# Nanobody mutations at the interface with ribosomal protein eS24

The target is small ribosomal subunit protein eS24 from a Candidatus Bathyarchaeota archaeon: MSVLKCQVMNERVNPLLGRREVEFIVHHKNAGTPSRYSIREYFSLNFNVPLEQVYVYSIDTRFGCGISRGIVHIYDTNDVAAKIVPTHIKIRNLKPDERKKYIEEIKRKNFKGKKS

The starting nanobody, numbered sequentially like the target, is: QVQLVESGGGSVQAGGSLRLSCAASGKTSRIRRMGWFRQAPGKEREGVAALNVENGATYYADSVKGRFTVSLDNAKNTVYLQMNSLKPEDTALYYCAASFNPRSSSIDDYYFPYWGQGTQVTVSA

Predicted complex (target, then binder):
């Protein structure tokens, strides 16, 4: 059962960066703000493009707990996405578990070599 | 880059008929599914009918089967909803929706990212 009701509000092609820039809203009745990863999967599925070409750049809840607004970029190819997407956006678009593990590993490296 | 514009809404007495139209413009060659949804005051938006553009398969909510017919005019990029034997409970704001996703066999609004502004249908007793 899906509670994620997504609607495209605006769409712009950016040919210099090889991407489509999509402004969307999402209605999430009886649920909190959706994760970036779940929205990423939504656009991959419903725009029929590989997940590696879809990145959620922002998501913000401005209309209370039931509506969120955001921006997703959909790239022409995986190679273009890999070149253009900043590292912090790539990290934010990981599965929640994978993002948590990545952040903890970075903390360990910054702590100068302490291993489990 | 897909715009949907509904028309054909209005007021009719119970037992009457209306035909809704939804004209699509923009990147219409990418559209794989089109559908009709409705939302009555105080209720959740619900799927009414949908059509697979590639194979012509149609899907209907149980509440409208036998009364409503969805069809497509590919030359005009226009989907229609013929509504017959209308009842007061059919009163709602009717939305057209579109998707690039070929895989859905249902009328679940999850699969439709593009929406029109809606057209009002009012059925009086």
């Amino acid at each position: 059962m899906s509670v994620l009701k997504c609607q495209v509000m605006n769409e712009r092609v950016n040919p210099l960066l090889g991407r489509r820039e999509v402004e969307f809203i999402v209605h999430h009745k009886n649920a909190g703000t959706p994760s970036r990863y779940s929205i990423r999967e939504y656009f991959s599925l419903n725009f029929n493009v590989p997940l590696e070409q879809v990145y959620v750049y922002s998501i913000d809840t401005r209309f209370g707990c039931g509506i969120s607004r955001g921006i997703v970029h959909i790239y022409d190819t995986n190679d273009v996405a890999a070149k253009i997407v900043p590292t912090h956006i790539k990290i934010r678009n990981l599965k929640p578990d994978e993002r948590k593990k990545y952040i903890e590993e970075i903390k360990r490296k910054n702590f100068k070599g302490k291993k489990s | 880059q897909v715009q949907l514009v509904e028309s054909g809404g209005g007021s009719v007495q119970a037992g009457g008929s209306l035909r809704l139209s939804c004209a699509a413009s923009g990147k219409t060659s990418r559209i794989r599914r089109m559908g009709w949804f409705r939302q009555a005051p105080g209720k959740e938006r619900e799927g009414v009918a949908a059509l697979n553009v590639e194979n012509g398969a149609t899907y209907y909510a149980d509440s409208v089967k036998g009364r409503f017919t969805v069809s497509l005019d590919n030359a005009k990029n226009t989907v229609y909803l013929q509504m017959n034997s209308l009842k007061p409970e059919d009163t709602a704001l009717y939305y057209c929706a579109a998707s690039f996703n070929p895989r859905s066999s249902s009328i679940d609004d999850y699969y439709f990212p593009y929406w029109g502004q809606g057209t009002q249908v009012t059925v009086s007793a």

Every structure and change in binding described here is predicted, and none is measured.

## CDR3 against the target's helix and nearby strand

After N101D, the binder is predicted to show a large loss in affinity relative to the starting design. In CDR3, N101 rests against L45 and N46 on a target helix and hydrogen bonds to N46. With aspartate, no reliable bound structure emerges. The shape is almost the same, but the side chain gains a negative charge and can no longer donate a hydrogen bond, so the neutral amide probably matters.

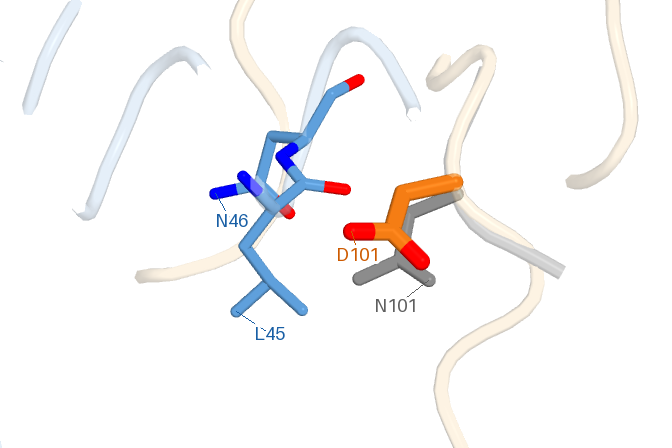
N101D is overlaid on the earlier pose beside target L45 and N46, with the old side chain gray, the new one orange and target residues blue. Each close-up shows one of several predicted models, with close polar atoms joined by dashes; the text counts only contacts that most of the models share.

The complex with the Y111L binder is likely much looser than the starting one. Y111, also in CDR3, lies against the target's L45, while the leucine variant has no convincing placement. Leucine is hydrophobic too, so my inference is that this contact needs the reach or flat face of the ring.

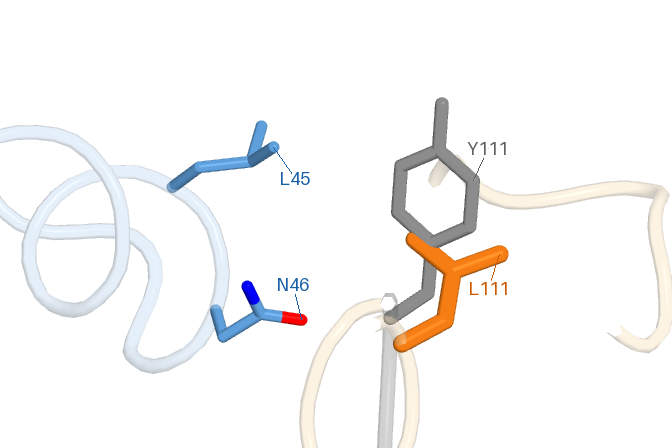
Y111L is shown with target L45 and N46.

D109E makes predicted binding much stronger. The binder's D109 lies along K5, on a target strand, and forms a salt bridge with it. Glutamate keeps the packing, although the salt bridge is absent from this particular model. An extra methylene might let the acid sit more comfortably beside the lysine, but the contacts don't explain the gain. The D109E variant becomes the working design.

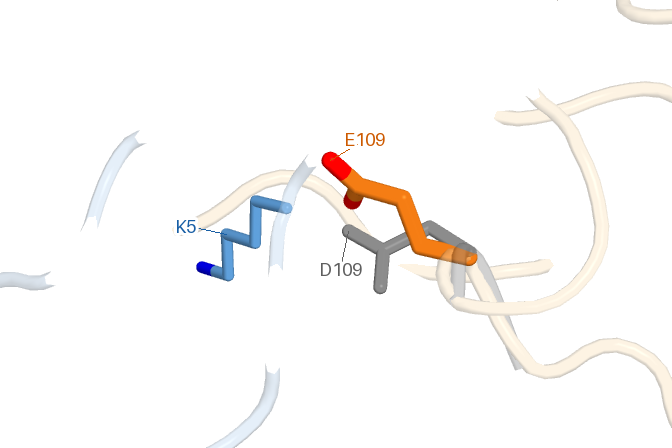
D109E is shown with target K5.

Here D108W sharply lowers predicted binding compared with the working design. D108 has no consistent contact with the target, yet putting tryptophan there leaves the binder without a dependable pose. No lost contact accounts for this. The bulky ring may crowd its neighbors, or the aspartate may help shape CDR3, and D108 stays.

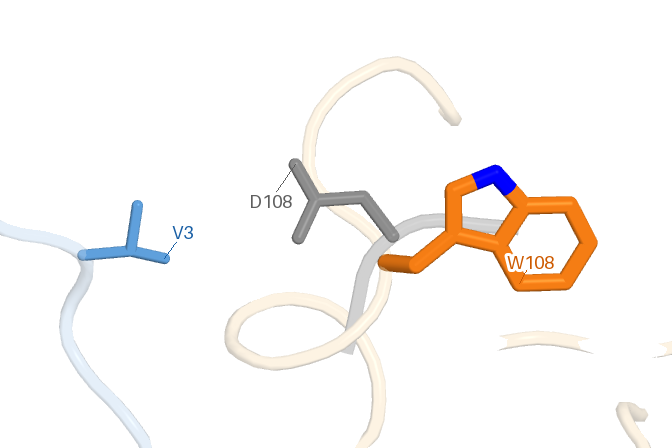
D108W is overlaid on the earlier pose near target V3.

Honestly, the S99T mutant looks like an improvement in predicted binding. S99, early in CDR3, only grazes the target's N46, whereas threonine hydrogen bonds to that residue's backbone. Threonine keeps the hydroxyl and adds a methyl branch, which plausibly holds the hydroxyl in a useful orientation. The working design now carries D109E+S99T.

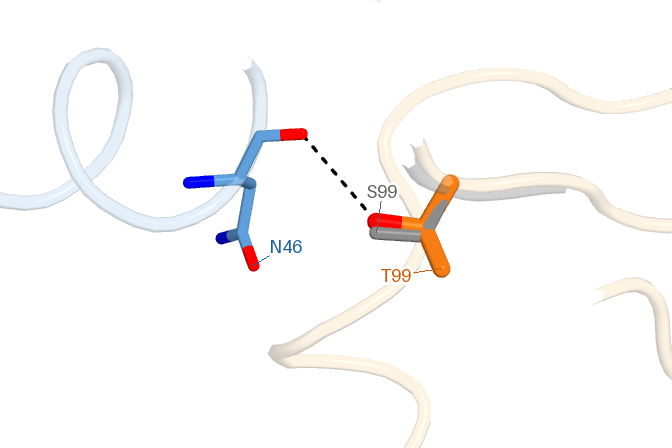
S99T is shown with target N46.

The predicted outcome of Y110L is a large loss of binding to the target. The binder's Y110 nestles against target S2, L4 and Y42, and has hydrogen bonds involving the backbone with Y42 and N46. Leucine instead contacts V3, L4 and K5. It keeps the bond to Y42 but loses the packing against that residue and the bond to N46. Tyrosine seems to span the gap between the target's N-terminal stretch and its helix in a way leucine cannot, so it is retained.

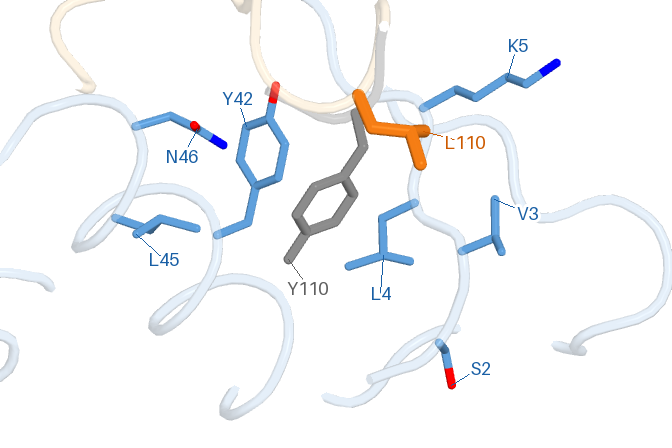
Y110L is shown with target residues including V3, L4, K5, Y42 and N46.

After T99D, the binder is expected to have far lower affinity than the working design. The threonine hydrogen bond to the target's N46 backbone gives way to a complex that cannot be modelled with confidence. If the partner is the backbone carbonyl, a hydroxyl can donate to it, while a carboxylate would only bring negative charge close to it. T99 stays.

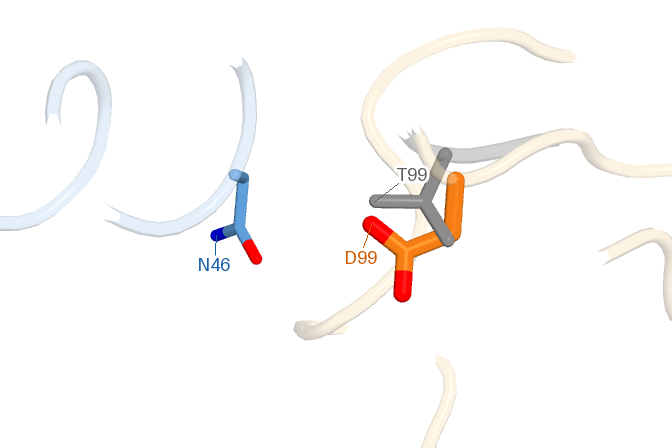
T99D is overlaid on the earlier pose beside target N46.

The complex formed with F100V is likely far looser than with the working design. In CDR3, F100 packs against the target's F47 and makes a main-chain hydrogen bond with the backbone of N46. Valine does neither and merely brushes N46.

The changes spread to other binder residues. N101 loses its packing on target L45 and its own main-chain bond with N46, and R30 in CDR1 loses its bond to the F47 backbone. R30 gains a salt bridge to target E11 and Y110 picks up L45, but these apparently don't compensate. Valine is short and branches right beside the backbone, so it may both fall short of F47 and disturb the loop. The mutation is dropped.

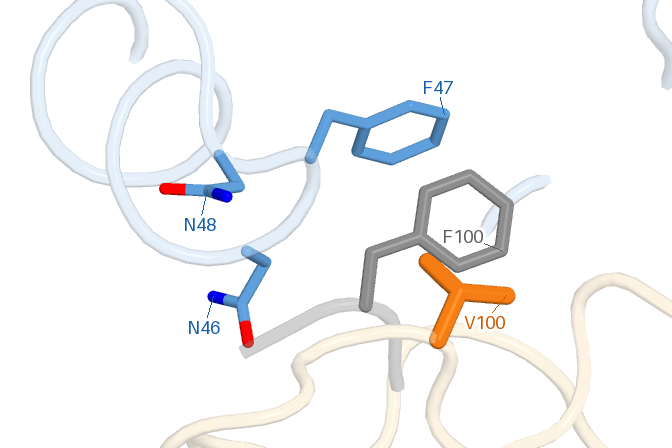
F100V is shown with target N46, F47 and N48.

Y111D makes binding much weaker in the prediction. The tyrosine's contact with target L45 is again given up, and no credible pose takes its place. A small, charged side chain is a poor cover for a leucine. Together with Y111L, this suggests that the position wants a large aromatic surface, and Y111 remains.

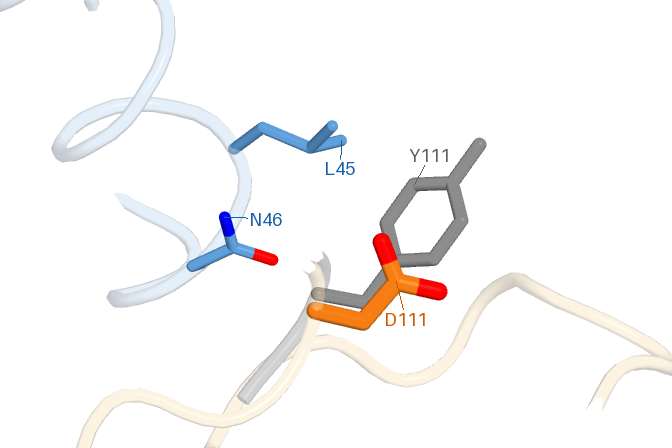
Y111D is shown with target L45 and N46.

Here T99Y lowers computed binding by a wide margin. Threonine bonds to the target's N46 backbone, but the tyrosine variant fails to settle into a clear binding mode. Tyrosine has a hydroxyl too, though at the far end of a bulky ring. Taking serine, threonine, aspartate and tyrosine together, the site appears to favor a small, neutral residue with its hydroxyl near the main chain. The working design keeps T99.

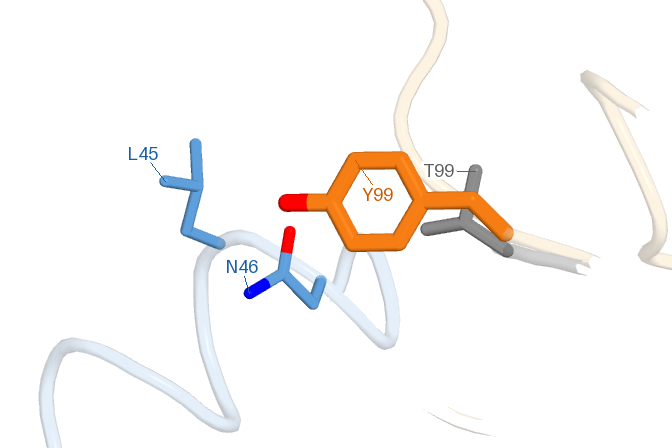
T99Y is overlaid on the earlier pose beside target L45 and N46.

## CDR1 beside the target's R20

Honestly, the K27M mutant looks like a wash for predicted binding. The binder's K27 puts a positive charge near R20 on a target strand. Methionine removes that like-charge pairing and leans against the arginine instead. Elsewhere, binder Y110 gains contact with target L45, while framework residue Q1 loses a backbone hydrogen bond to target E11. These changes may offset one another, or the repulsion may be mild in water to begin with. K27M is not carried forward.

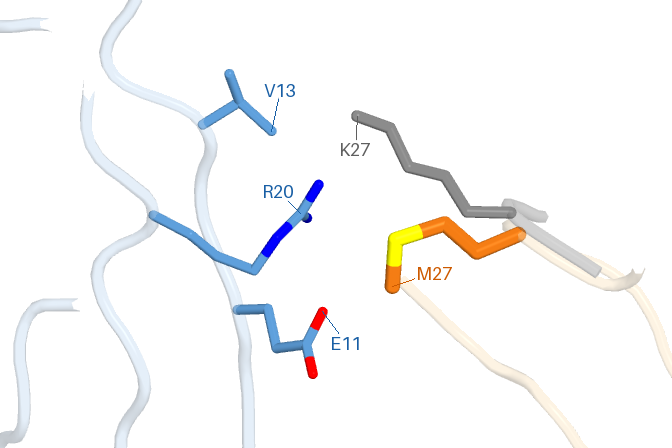
K27M is shown with target E11, V13 and R20.

## CDR3 around the target's Y42 to F47 stretch

The expected outcome of N101R is a major loss of binding to the target. In the working design, N101 fits against target L45 and N46 and bonds to N46 through both main chain and side chain. Arginine yields no trustworthy pose. It can donate hydrogen bonds, but it is much longer and positively charged. Since aspartate also fares badly, a compact, uncharged amide looks like the better match, and N101 is kept.

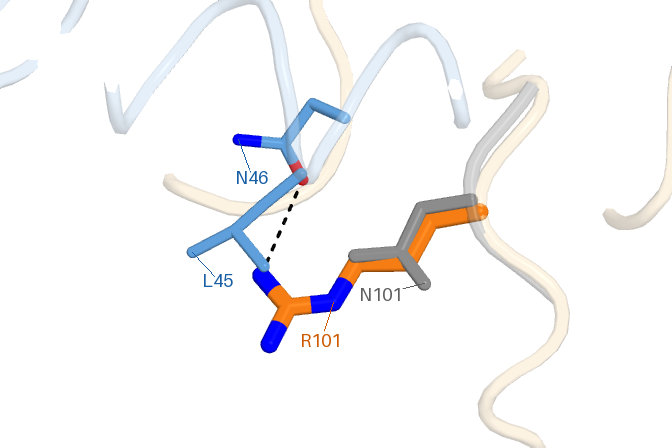
N101R is shown with target L45 and N46.

After Y110W, the binder is predicted to bind far more weakly than the working design. Tryptophan trades the tyrosine's packing on target S2, L4 and Y42 for K5, C6, Q7 and H27. As with leucine, the backbone hydrogen bond to Y42 survives and the one to N46 disappears. The larger ring finds plenty to touch, but on a different patch. Both substitutions suggest that staying seated against the helix matters more than hydrophobic bulk, so Y110 stays.

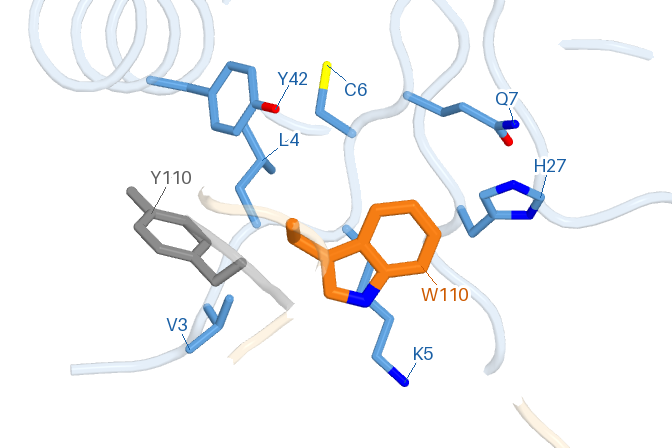
Y110W is shown with target residues including L4, K5, C6, Q7, H27 and Y42.

The complex with the F100L binder is likely tighter than with the working design. Leucine preserves both the packing on target F47 and the main-chain bond with N46, which valine lost. Meanwhile, binder Q1 loses its backbone bond to target E11, and binder R30 loses its bond to the F47 backbone, so the contacts alone don't explain the gain.

An aromatic ring is evidently not required here. Leucine branches one carbon farther out than valine, and may reach F47 while fitting more easily than phenylalanine. F100L joins the working design.

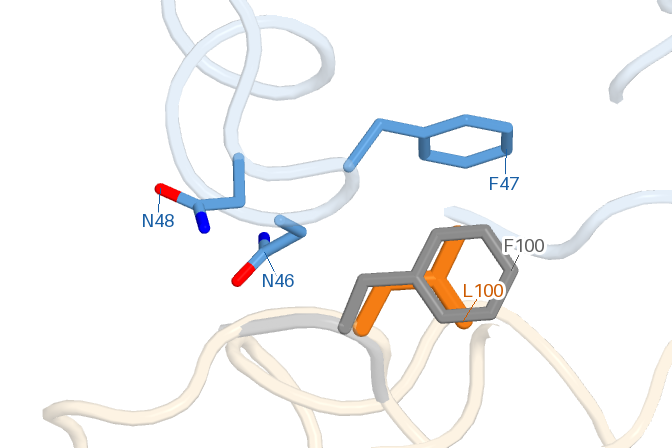
F100L is shown with target N46, F47 and N48.

## CDR3 away from the contact surface

S104Y makes no real difference to predicted binding. Neither serine nor tyrosine at this binder position holds a lasting contact with the target, so the added ring probably has nothing to pack against. The salt bridge between binder E109 and target K5, present in the working design by this point, is lost without a clear penalty. S104 is left as it is.

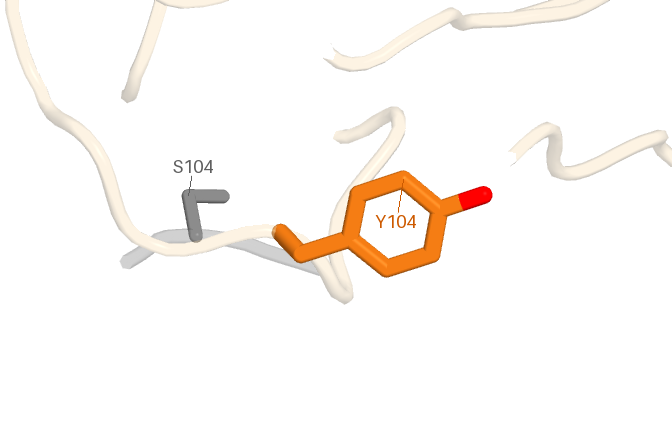
S104Y is shown with the old binder overlaid on the new pose and no target residue close enough to draw.

## What the target wants from a binder

The best design carries S99T+F100L+D109E. It has a confidently modelled interface and is predicted to bind much better than the starting nanobody. Its sequence is: QVQLVESGGGSVQAGGSLRLSCAASGKTSRIRRMGWFRQAPGKEREGVAALNVENGATYYADSVKGRFTVSLDNAKNTVYLQMNSLKPEDTALYYCAATLNPRSSSIDEYYFPYWGQGTQVTVSA

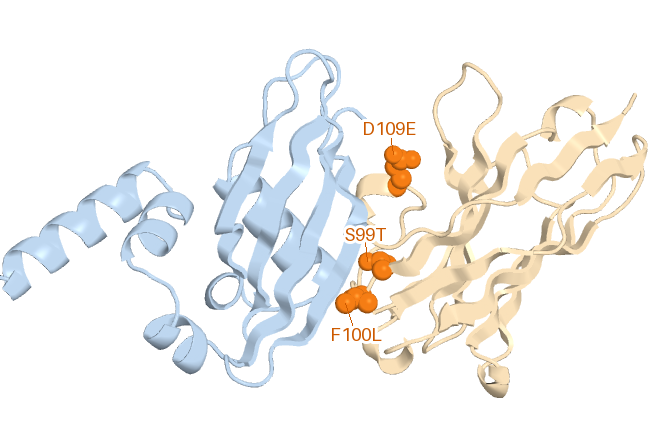
The whole final complex is shown with the target pale blue, the binder pale orange and the side chains that differ from the start as orange spheres.

The predictions favor a CDR3 fitted closely to the target's helical Y42, L45, N46 and F47. On the binder, that means a small hydroxyl side chain at 99, preferably threonine, a hydrophobic residue long enough to reach F47 at 100, preferably leucine, and asparagine at 101 to bond with N46. They also favor tyrosine at 110, between target L4 and Y42, and at 111, against L45. Beside the target's K5, glutamate at 109 is preferred to aspartate, although its salt bridge comes and goes.

Other binder residues complete the modelled interface but were never varied. P102 meets target N48, and P113 packs on the helix and pairs its backbone with V8. Y114 contacts V8, E11 and F47, W115 lies against Q7, Q1 touches E11, and R30 forms a salt bridge with E11.

The predictions argue against aspartate or tyrosine at 99, valine at 100, either charge at 101, tryptophan at 108, and the tested replacements for the tyrosines at 110 and 111. K27M and S104Y offer no clear benefit. Every predicted gain here comes from a conservative mutation that keeps the side chain's chemical character and adjusts its size or shape.